# Editing a nanobody against a stress responsive A/B barrel domain

Target, a stress responsive A/B barrel domain from Actinomycetes: MTQITHVVLVAWKNGHETADARVGPALRELGRSVPGIVSLVEGRSSSPEGKEDGYDYGFVITFKDASARDAYLPHPHHQVVAGMIGDHAERVLVFDV

Starting nanobody: QVQLQESGGGLEQAGDSLRLSCAASGLTINVRLPGWFRQAPGKEREFVAYIRVSNGRTYYTNSVKGRFTISRDNAKNTVYLQMNSLKPEDTAVYYCARIGIRETGGDIKIITYWGQGTQVTVSS

The site was largely helical. On one stretch, target Arg22, Pro25, Ala26 and Glu29 faced the nanobody's CDR3. On another, Pro76, His77, Gln79, Val80, Gly83, Met84 and Asp87 met all three CDRs, while nanobody Phe37 and Phe47 in the framework rested on target Pro76 and the loop residue Pro74, respectively. Numbering is sequential along each chain rather than by an antibody scheme.

All structures and binding outcomes here are computational predictions, not laboratory measurements. Each round edited the baseline, the best design so far, and was compared with it.

## Round 1: G106K/I108K

With G106K/I108K, predicted affinity was far lower, and the starting design remained the baseline. In CDR3, Gly106 had grazed target Pro25, and Ile108 had packed against Arg22, Pro25 and Ala26. The variant could not be placed reliably, but two new positive charges near an arginine and a nonpolar patch were plausibly a poor match.

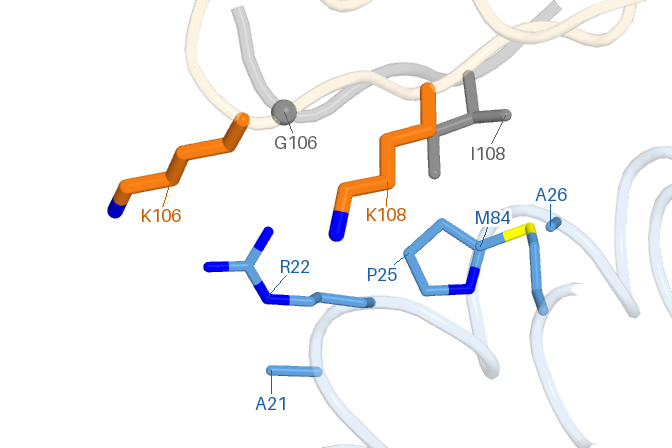
G106K/I108K near target Arg22, Pro25 and Ala26, with old side chains in gray, new ones in orange and target residues in blue. Here and below, any dashes link polar atoms that lie close in one sampled model; only those that persist from model to model count as bonds in the text.

## Round 2: L33F/I108V

L33F/I108V ranked far worse and was discarded. Leu33 in CDR1 had lain against target Pro76 and Gln79. Phenylalanine may have crowded that spot, or valine may have covered too little of Pro25 and Ala26; with no dependable pose, neither idea could be checked.

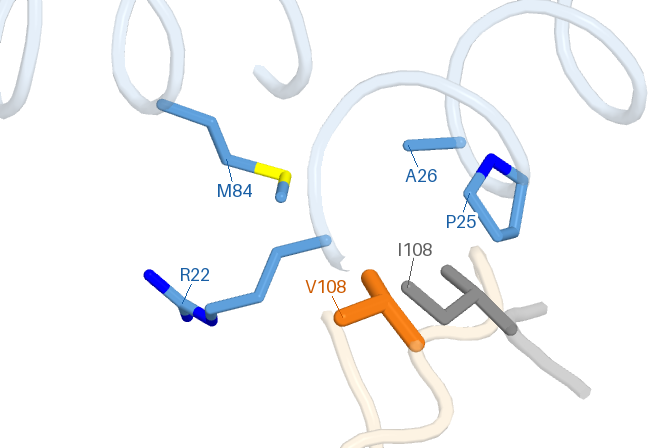
I108V beside target Arg22, Pro25 and Ala26.

## Round 3: L33Y/G100S

The pair L33Y/G100S also ranked far worse, leaving the baseline unchanged. Its binding position was uncertain. Tyrosine again put a ring where leucine had met target Pro76 and Gln79. Gly100 in CDR3 had no lasting target contact, but replacing a glycine can restrict a loop's shape.

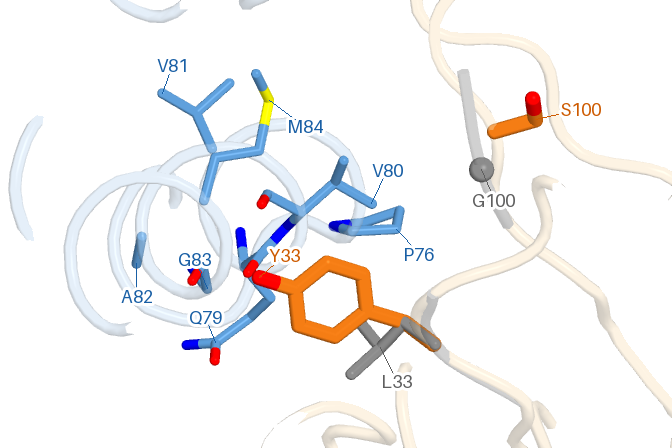
L33Y/G100S laid onto the baseline pose, near target Pro76, Gln79 and Val80.

## Round 4: R52Q/I110T

R52Q/I110T lowered predicted affinity and was not kept. Arg52 in CDR2 had hydrogen-bonded to the backbone and side chain of target Gln79 and leaned on Gly83; glutamine retained only the backbone bond. In CDR3, Thr110 stayed against target His77 but exchanged isoleucine's packing on Glu29 for a hydrogen bond. That bond apparently did not repay the losses.

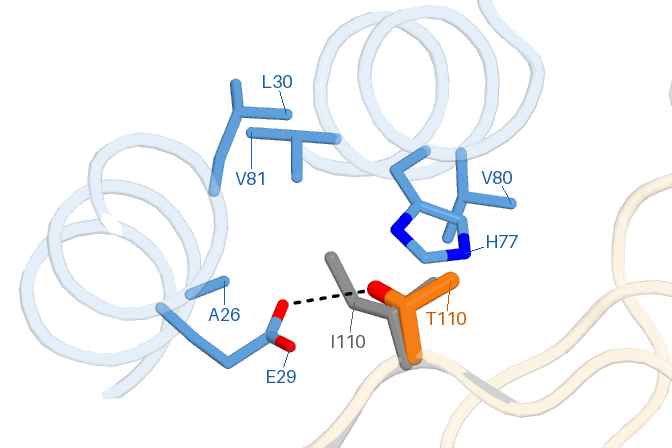
I110T among target Glu29, Leu30 and His77.

## Round 5: Y50L/T112L

After Y50L/T112L the design ranked far worse, so both edits were dropped. Tyr50 in CDR2 had hydrogen-bonded to the backbone of target Pro74 while packing on Pro76 and Gln79, and Thr112 in CDR3 had just brushed His77. No trustworthy pose emerged, although leucine's side chain could not have supplied tyrosine's hydrogen bond.

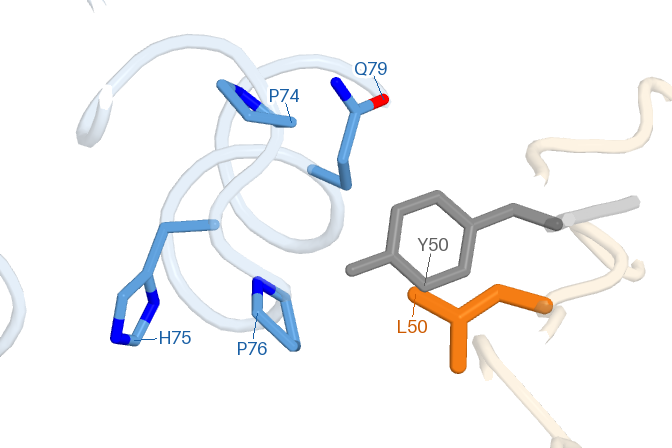
Y50L beside target Pro74, Pro76 and Gln79.

## Round 6: Y50K/I108L

Y50K/I108L ranked worse and was set aside. Lys50 packed on and hydrogen-bonded to target Gln79 but gave up Pro74 and Pro76, while Leu108 traded Arg22 for Glu29. Nanobody Ile101 gained target Val80, yet the Arg32 salt bridge to target Asp87, the Phe47 contact with Pro74 and the Arg52 bond to the Gln79 side chain disappeared. The disturbance seemed to spread beyond the edited positions.

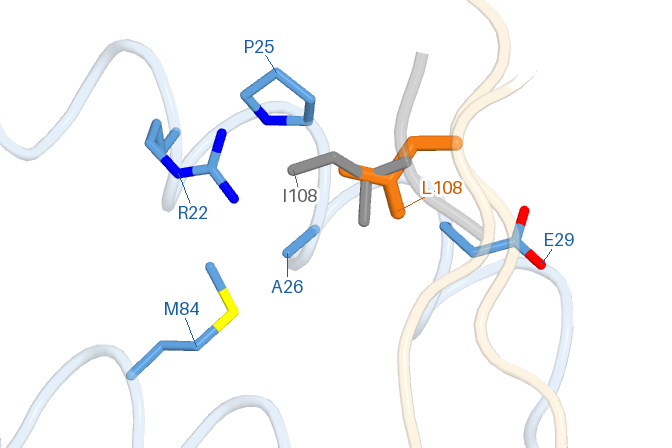
I108L near target Arg22, Pro25, Ala26 and Glu29.

## Round 7: R32W/I108Y

Predicted affinity was lower for R32W/I108Y, and the baseline stood. Arg32 in CDR1, though close to the like charge of target Arg22, had packed on Met84 and formed a salt bridge with Asp87. Tryptophan could not form that bridge, and Tyr108 added bulk near Pro25, but the pose was too uncertain to show which mattered.

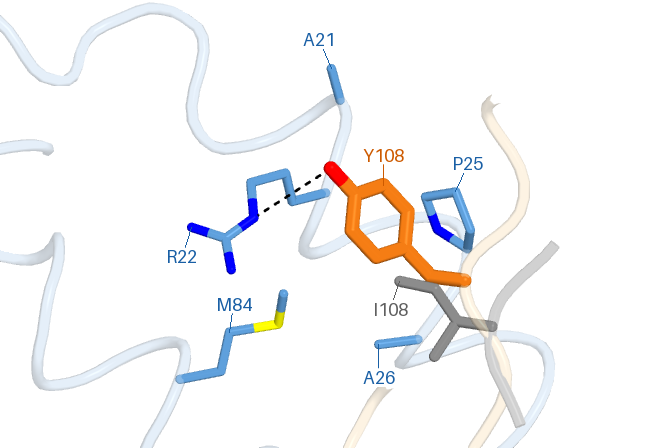
I108Y beside target Arg22, Pro25 and Ala26.

## Round 8: Y50P/S54K

Y50P/S54K ranked far worse and was not adopted. The model found no convincing placement. Proline removed the ring that had reached target Pro74 and Pro76 and may have distorted the nanobody's strand, while lysine replaced the CDR2 serine that had hydrogen-bonded to target Asp87.

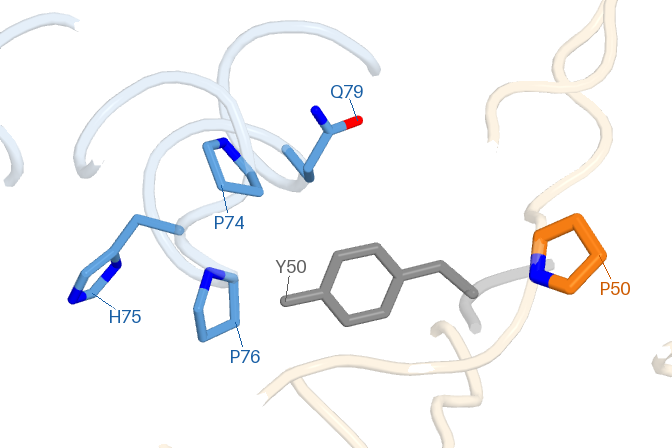
Y50P laid onto the baseline pose, near target Pro74, Pro76 and Gln79.

## Round 9: S54H/Y59T

S54H/Y59T left predicted affinity about the same, so the baseline was retained. His54 packed against target Asp87 in place of serine's hydrogen bond, and Thr59 in CDR2 lost tyrosine's faint touch on Gln79. Neither original contact appeared essential.

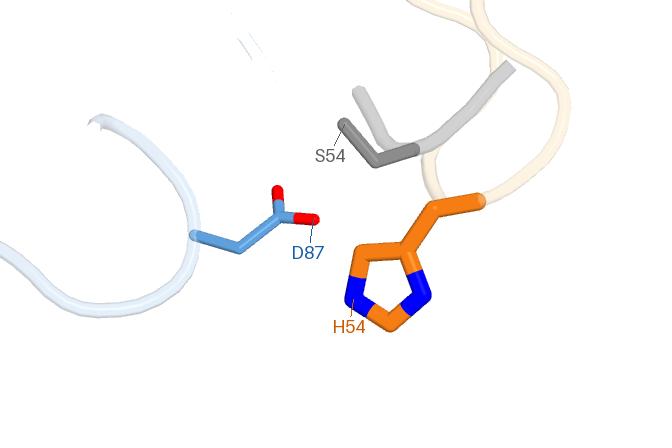
S54H next to target Asp87.

## Round 10: I101V/E103R

I101V/E103R ranked about level with the baseline and was not carried forward. In CDR3, Ile101 had packed on target Met84, whereas valine only skimmed Val80 and Met84. Arg103 turned a salt bridge with target Arg22 into a meeting of like charges, while nanobody Arg32 was no longer close to Arg22. The bridge may have been worth little, or these effects may have offset each other.

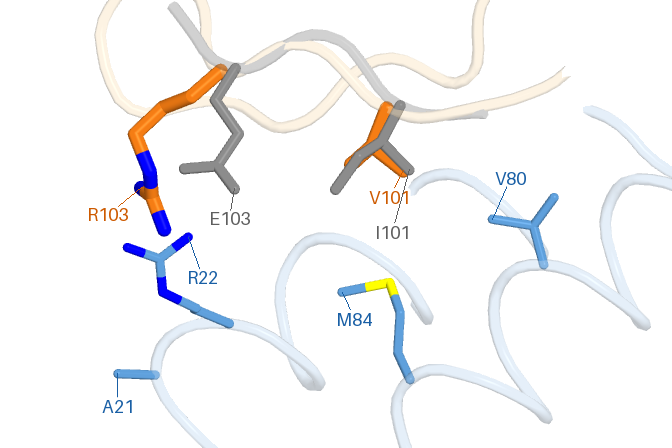
I101V/E103R near target Arg22, Val80 and Met84.

## Round 11: Y50R/I99Y

Predicted affinity fell sharply with Y50R/I99Y, which was rejected. Ile99 in CDR3 had packed on target Pro76 and Val80. The variant had no well-defined pose; losing Tyr50's fit around Pro74 and Pro76, or bringing a hydroxyl to the nonpolar patch at position 99, could have been responsible.

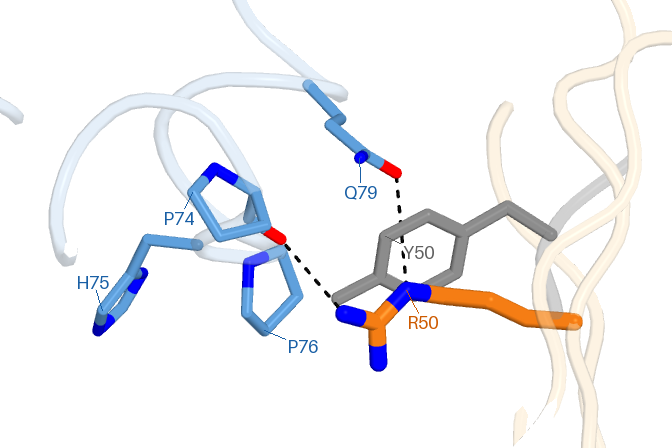
Y50R beside target Pro74, Pro76 and Gln79.

## Round 12: R52N/I110T

R52N/I110T ranked far worse, and the starting design stayed in place. This variant, which could not be positioned with confidence, differed from that of round 4 only at position 52. Asparagine is shorter than glutamine and perhaps could not reach even the backbone of target Gln79.

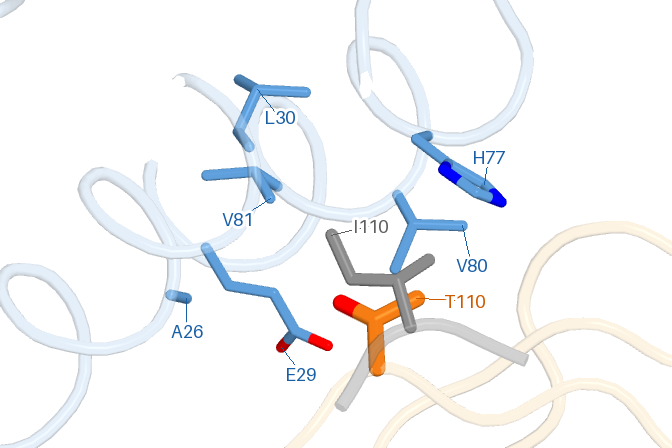
I110T near target Glu29, His77 and Val80.

## Round 13: I99F/I101V

With I99F/I101V, predicted affinity was far higher, and the variant became the baseline. Phe99 packed on target Pro76 but lost isoleucine's contact with Val80. Val101 still met Met84, and nanobody Glu103 gained packing against Arg22. These contacts alone did not explain so large a gain. Aromatic rings often sit well against proline, which may have helped, but neither edit was tested alone.

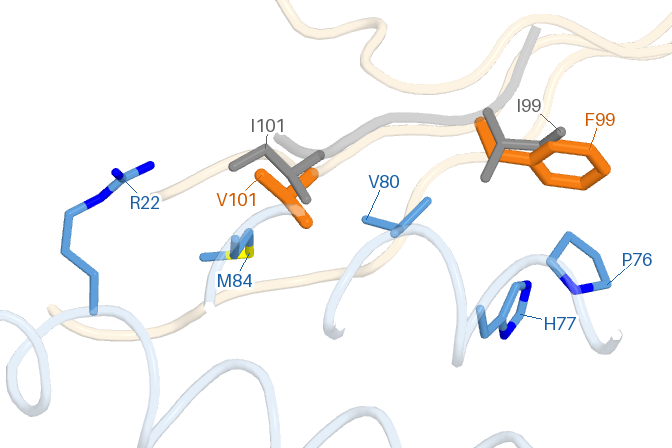
I99F/I101V beside target Pro76, Val80 and Met84.

## Round 14: S54F/F99I

S54F/F99I ranked far worse than the new baseline and was discarded. Ile99 regained target Val80, and Phe54 replaced the hydrogen bond to Asp87 with packing on Gly86 and Asp87. Nanobody Leu33 picked up Pro76, but Arg52 lost its bond to the Gln79 backbone and Glu103 its packing on Arg22. The result was consistent with a preference for Phe99, although a greasy ring beside an aspartate might also have been costly.

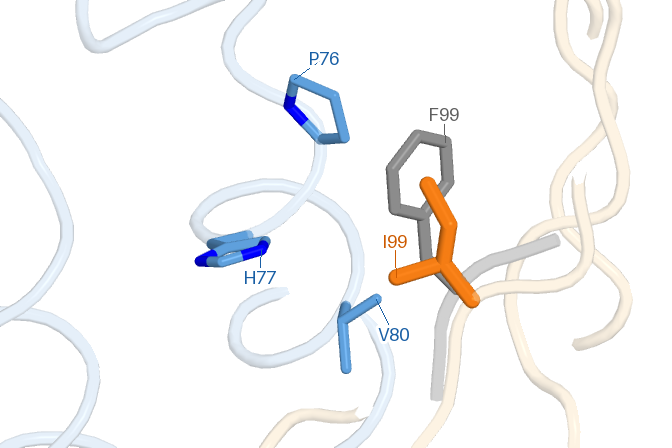
F99I near target Pro76, His77 and Val80.

## Round 15: I110L/I111F

I110L/I111F ranked better, and both edits joined the baseline. Ile110 had by then been packing on target Glu29, Leu30 and His77; leucine kept these and also reached Val80 and Val81. Phe111 lightly touched His77, where isoleucine had made no lasting contact, and nanobody Leu33 gained Pro76. Leucine branches farther from the backbone and probably filled the space between the helices better, though Phe111 may have shared the credit.

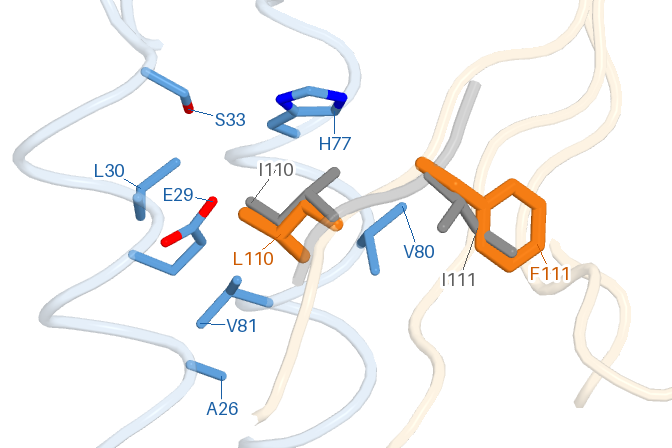
I110L/I111F among target Glu29, Leu30, His77, Val80 and Val81.

## Round 16: F111V/T112E

For F111V/T112E, predicted affinity was far lower, and neither edit was kept. In the baseline, Thr112 hydrogen-bonded to target His77 and Phe111 grazed it. The variant's pose was unreliable, but a longer, charged glutamate and the loss of the neighboring ring may have unsettled this end of CDR3.

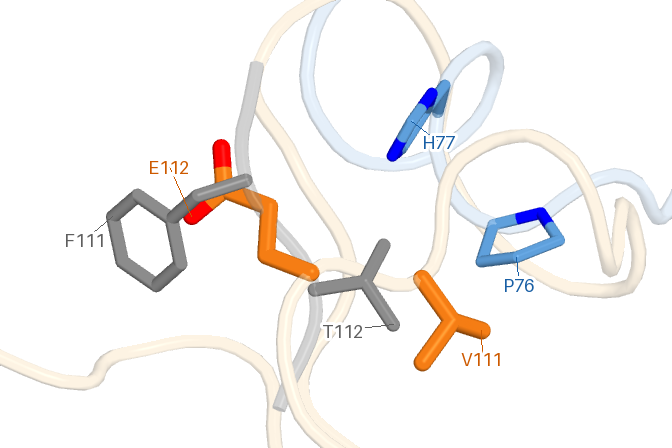
F111V/T112E laid onto the baseline pose, near target Pro76 and His77.

## Round 17: Y59G/F99E

Y59G/F99E ranked far worse and left the baseline as it was. Tyr59 had been resting on target Pro74 and Phe99 on Pro76. No clear binding position remained, plausibly because both prolines lost an aromatic partner and a charge arrived at a nonpolar surface.

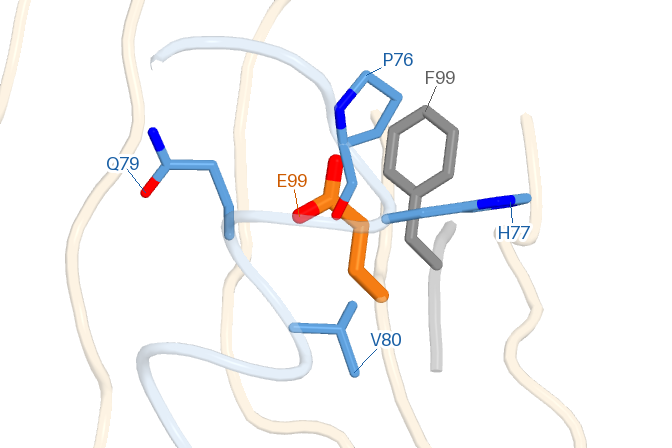
F99E near target Pro76, His77 and Val80.

## Round 18: G100M/F111S

G100M/F111S gave a much lower predicted affinity and was dropped. Met100 lost glycine's slight touch on target Val80, while Ser111 brushed His77 as phenylalanine had. Such small contact changes did not account for the result; an effect on the shape of CDR3 was possible.

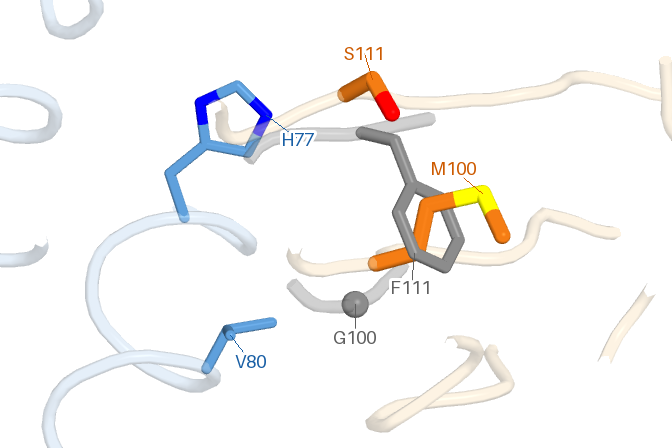
G100M/F111S near target His77 and Val80.

## Round 19: L33I/L110F

L33I/L110F ranked far worse, so the baseline held. Ile33 kept target Gln79 and Val80 but lost Pro76. Phe110 retained all of leucine's partners and added Ser33 of the target, yet nanobody Arg52 lost its hydrogen bonds to Gln79, and Thr112 its bond to His77. The larger ring or the altered branching at position 33 may have shifted the nanobody enough to break them.

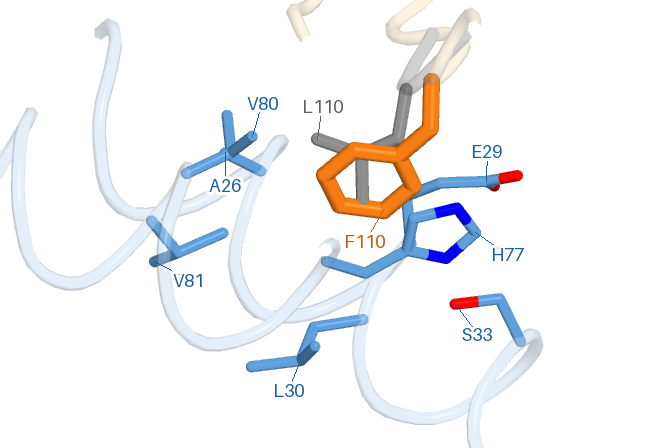
L110F among target Glu29, Leu30, Ser33, His77, Val80 and Val81.

## The design with I99F/I101V/I110L/I111F

The best design came from round 15. It carried four CDR3 edits, ranked far better than the start and had a confidently predicted interface.

Final nanobody: QVQLQESGGGLEQAGDSLRLSCAASGLTINVRLPGWFRQAPGKEREFVAYIRVSNGRTYYTNSVKGRFTISRDNAKNTVYLQMNSLKPEDTAVYYCARFGVRETGGDIKLFTYWGQGTQVTVSS

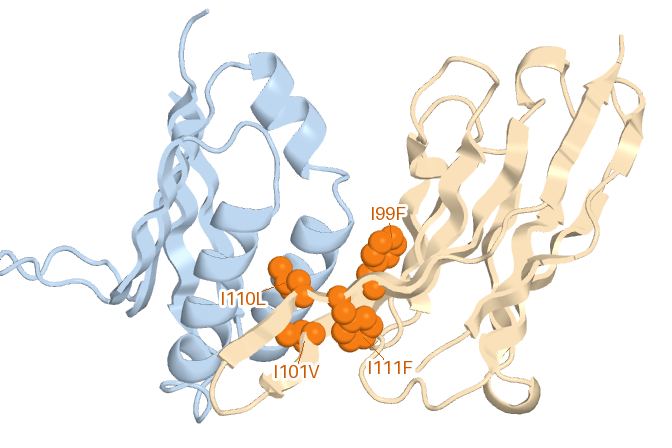
The final complex, with the target in pale blue, the nanobody in pale orange and side chains that differ from the start as orange spheres.

## What this target wants from a binder

The predictions favored aromatic cover for the target's prolines: nanobody Phe47 and Tyr59 on Pro74, and Phe37, Tyr50 and Phe99 on Pro76. Around these they favored aliphatic side chains of the right shape: Leu33 on target Pro76, Gln79 and Val80; Val101 on Met84; Ile108 on Arg22, Pro25 and Ala26; and Leu110 between Leu30, Val80 and Val81.

The favored polar contacts ran from nanobody Tyr50 to the target's Pro74 backbone, from a long Arg52 to Gln79, from Thr112 to His77 and from Arg32 to Asp87. The Ser54 hydrogen bond and the Glu103 salt bridge looked more dispensable.

Because edits came in pairs, the cautions are inferences. The predictions disfavored replacing Leu33, Tyr50, Gly100 or Ile108, shortening Arg52, shrinking Phe111, placing charge on the nonpolar patches, and putting threonine or phenylalanine at position 110. Added contacts did not make a design rank better when established hydrogen bonds were lost alongside them.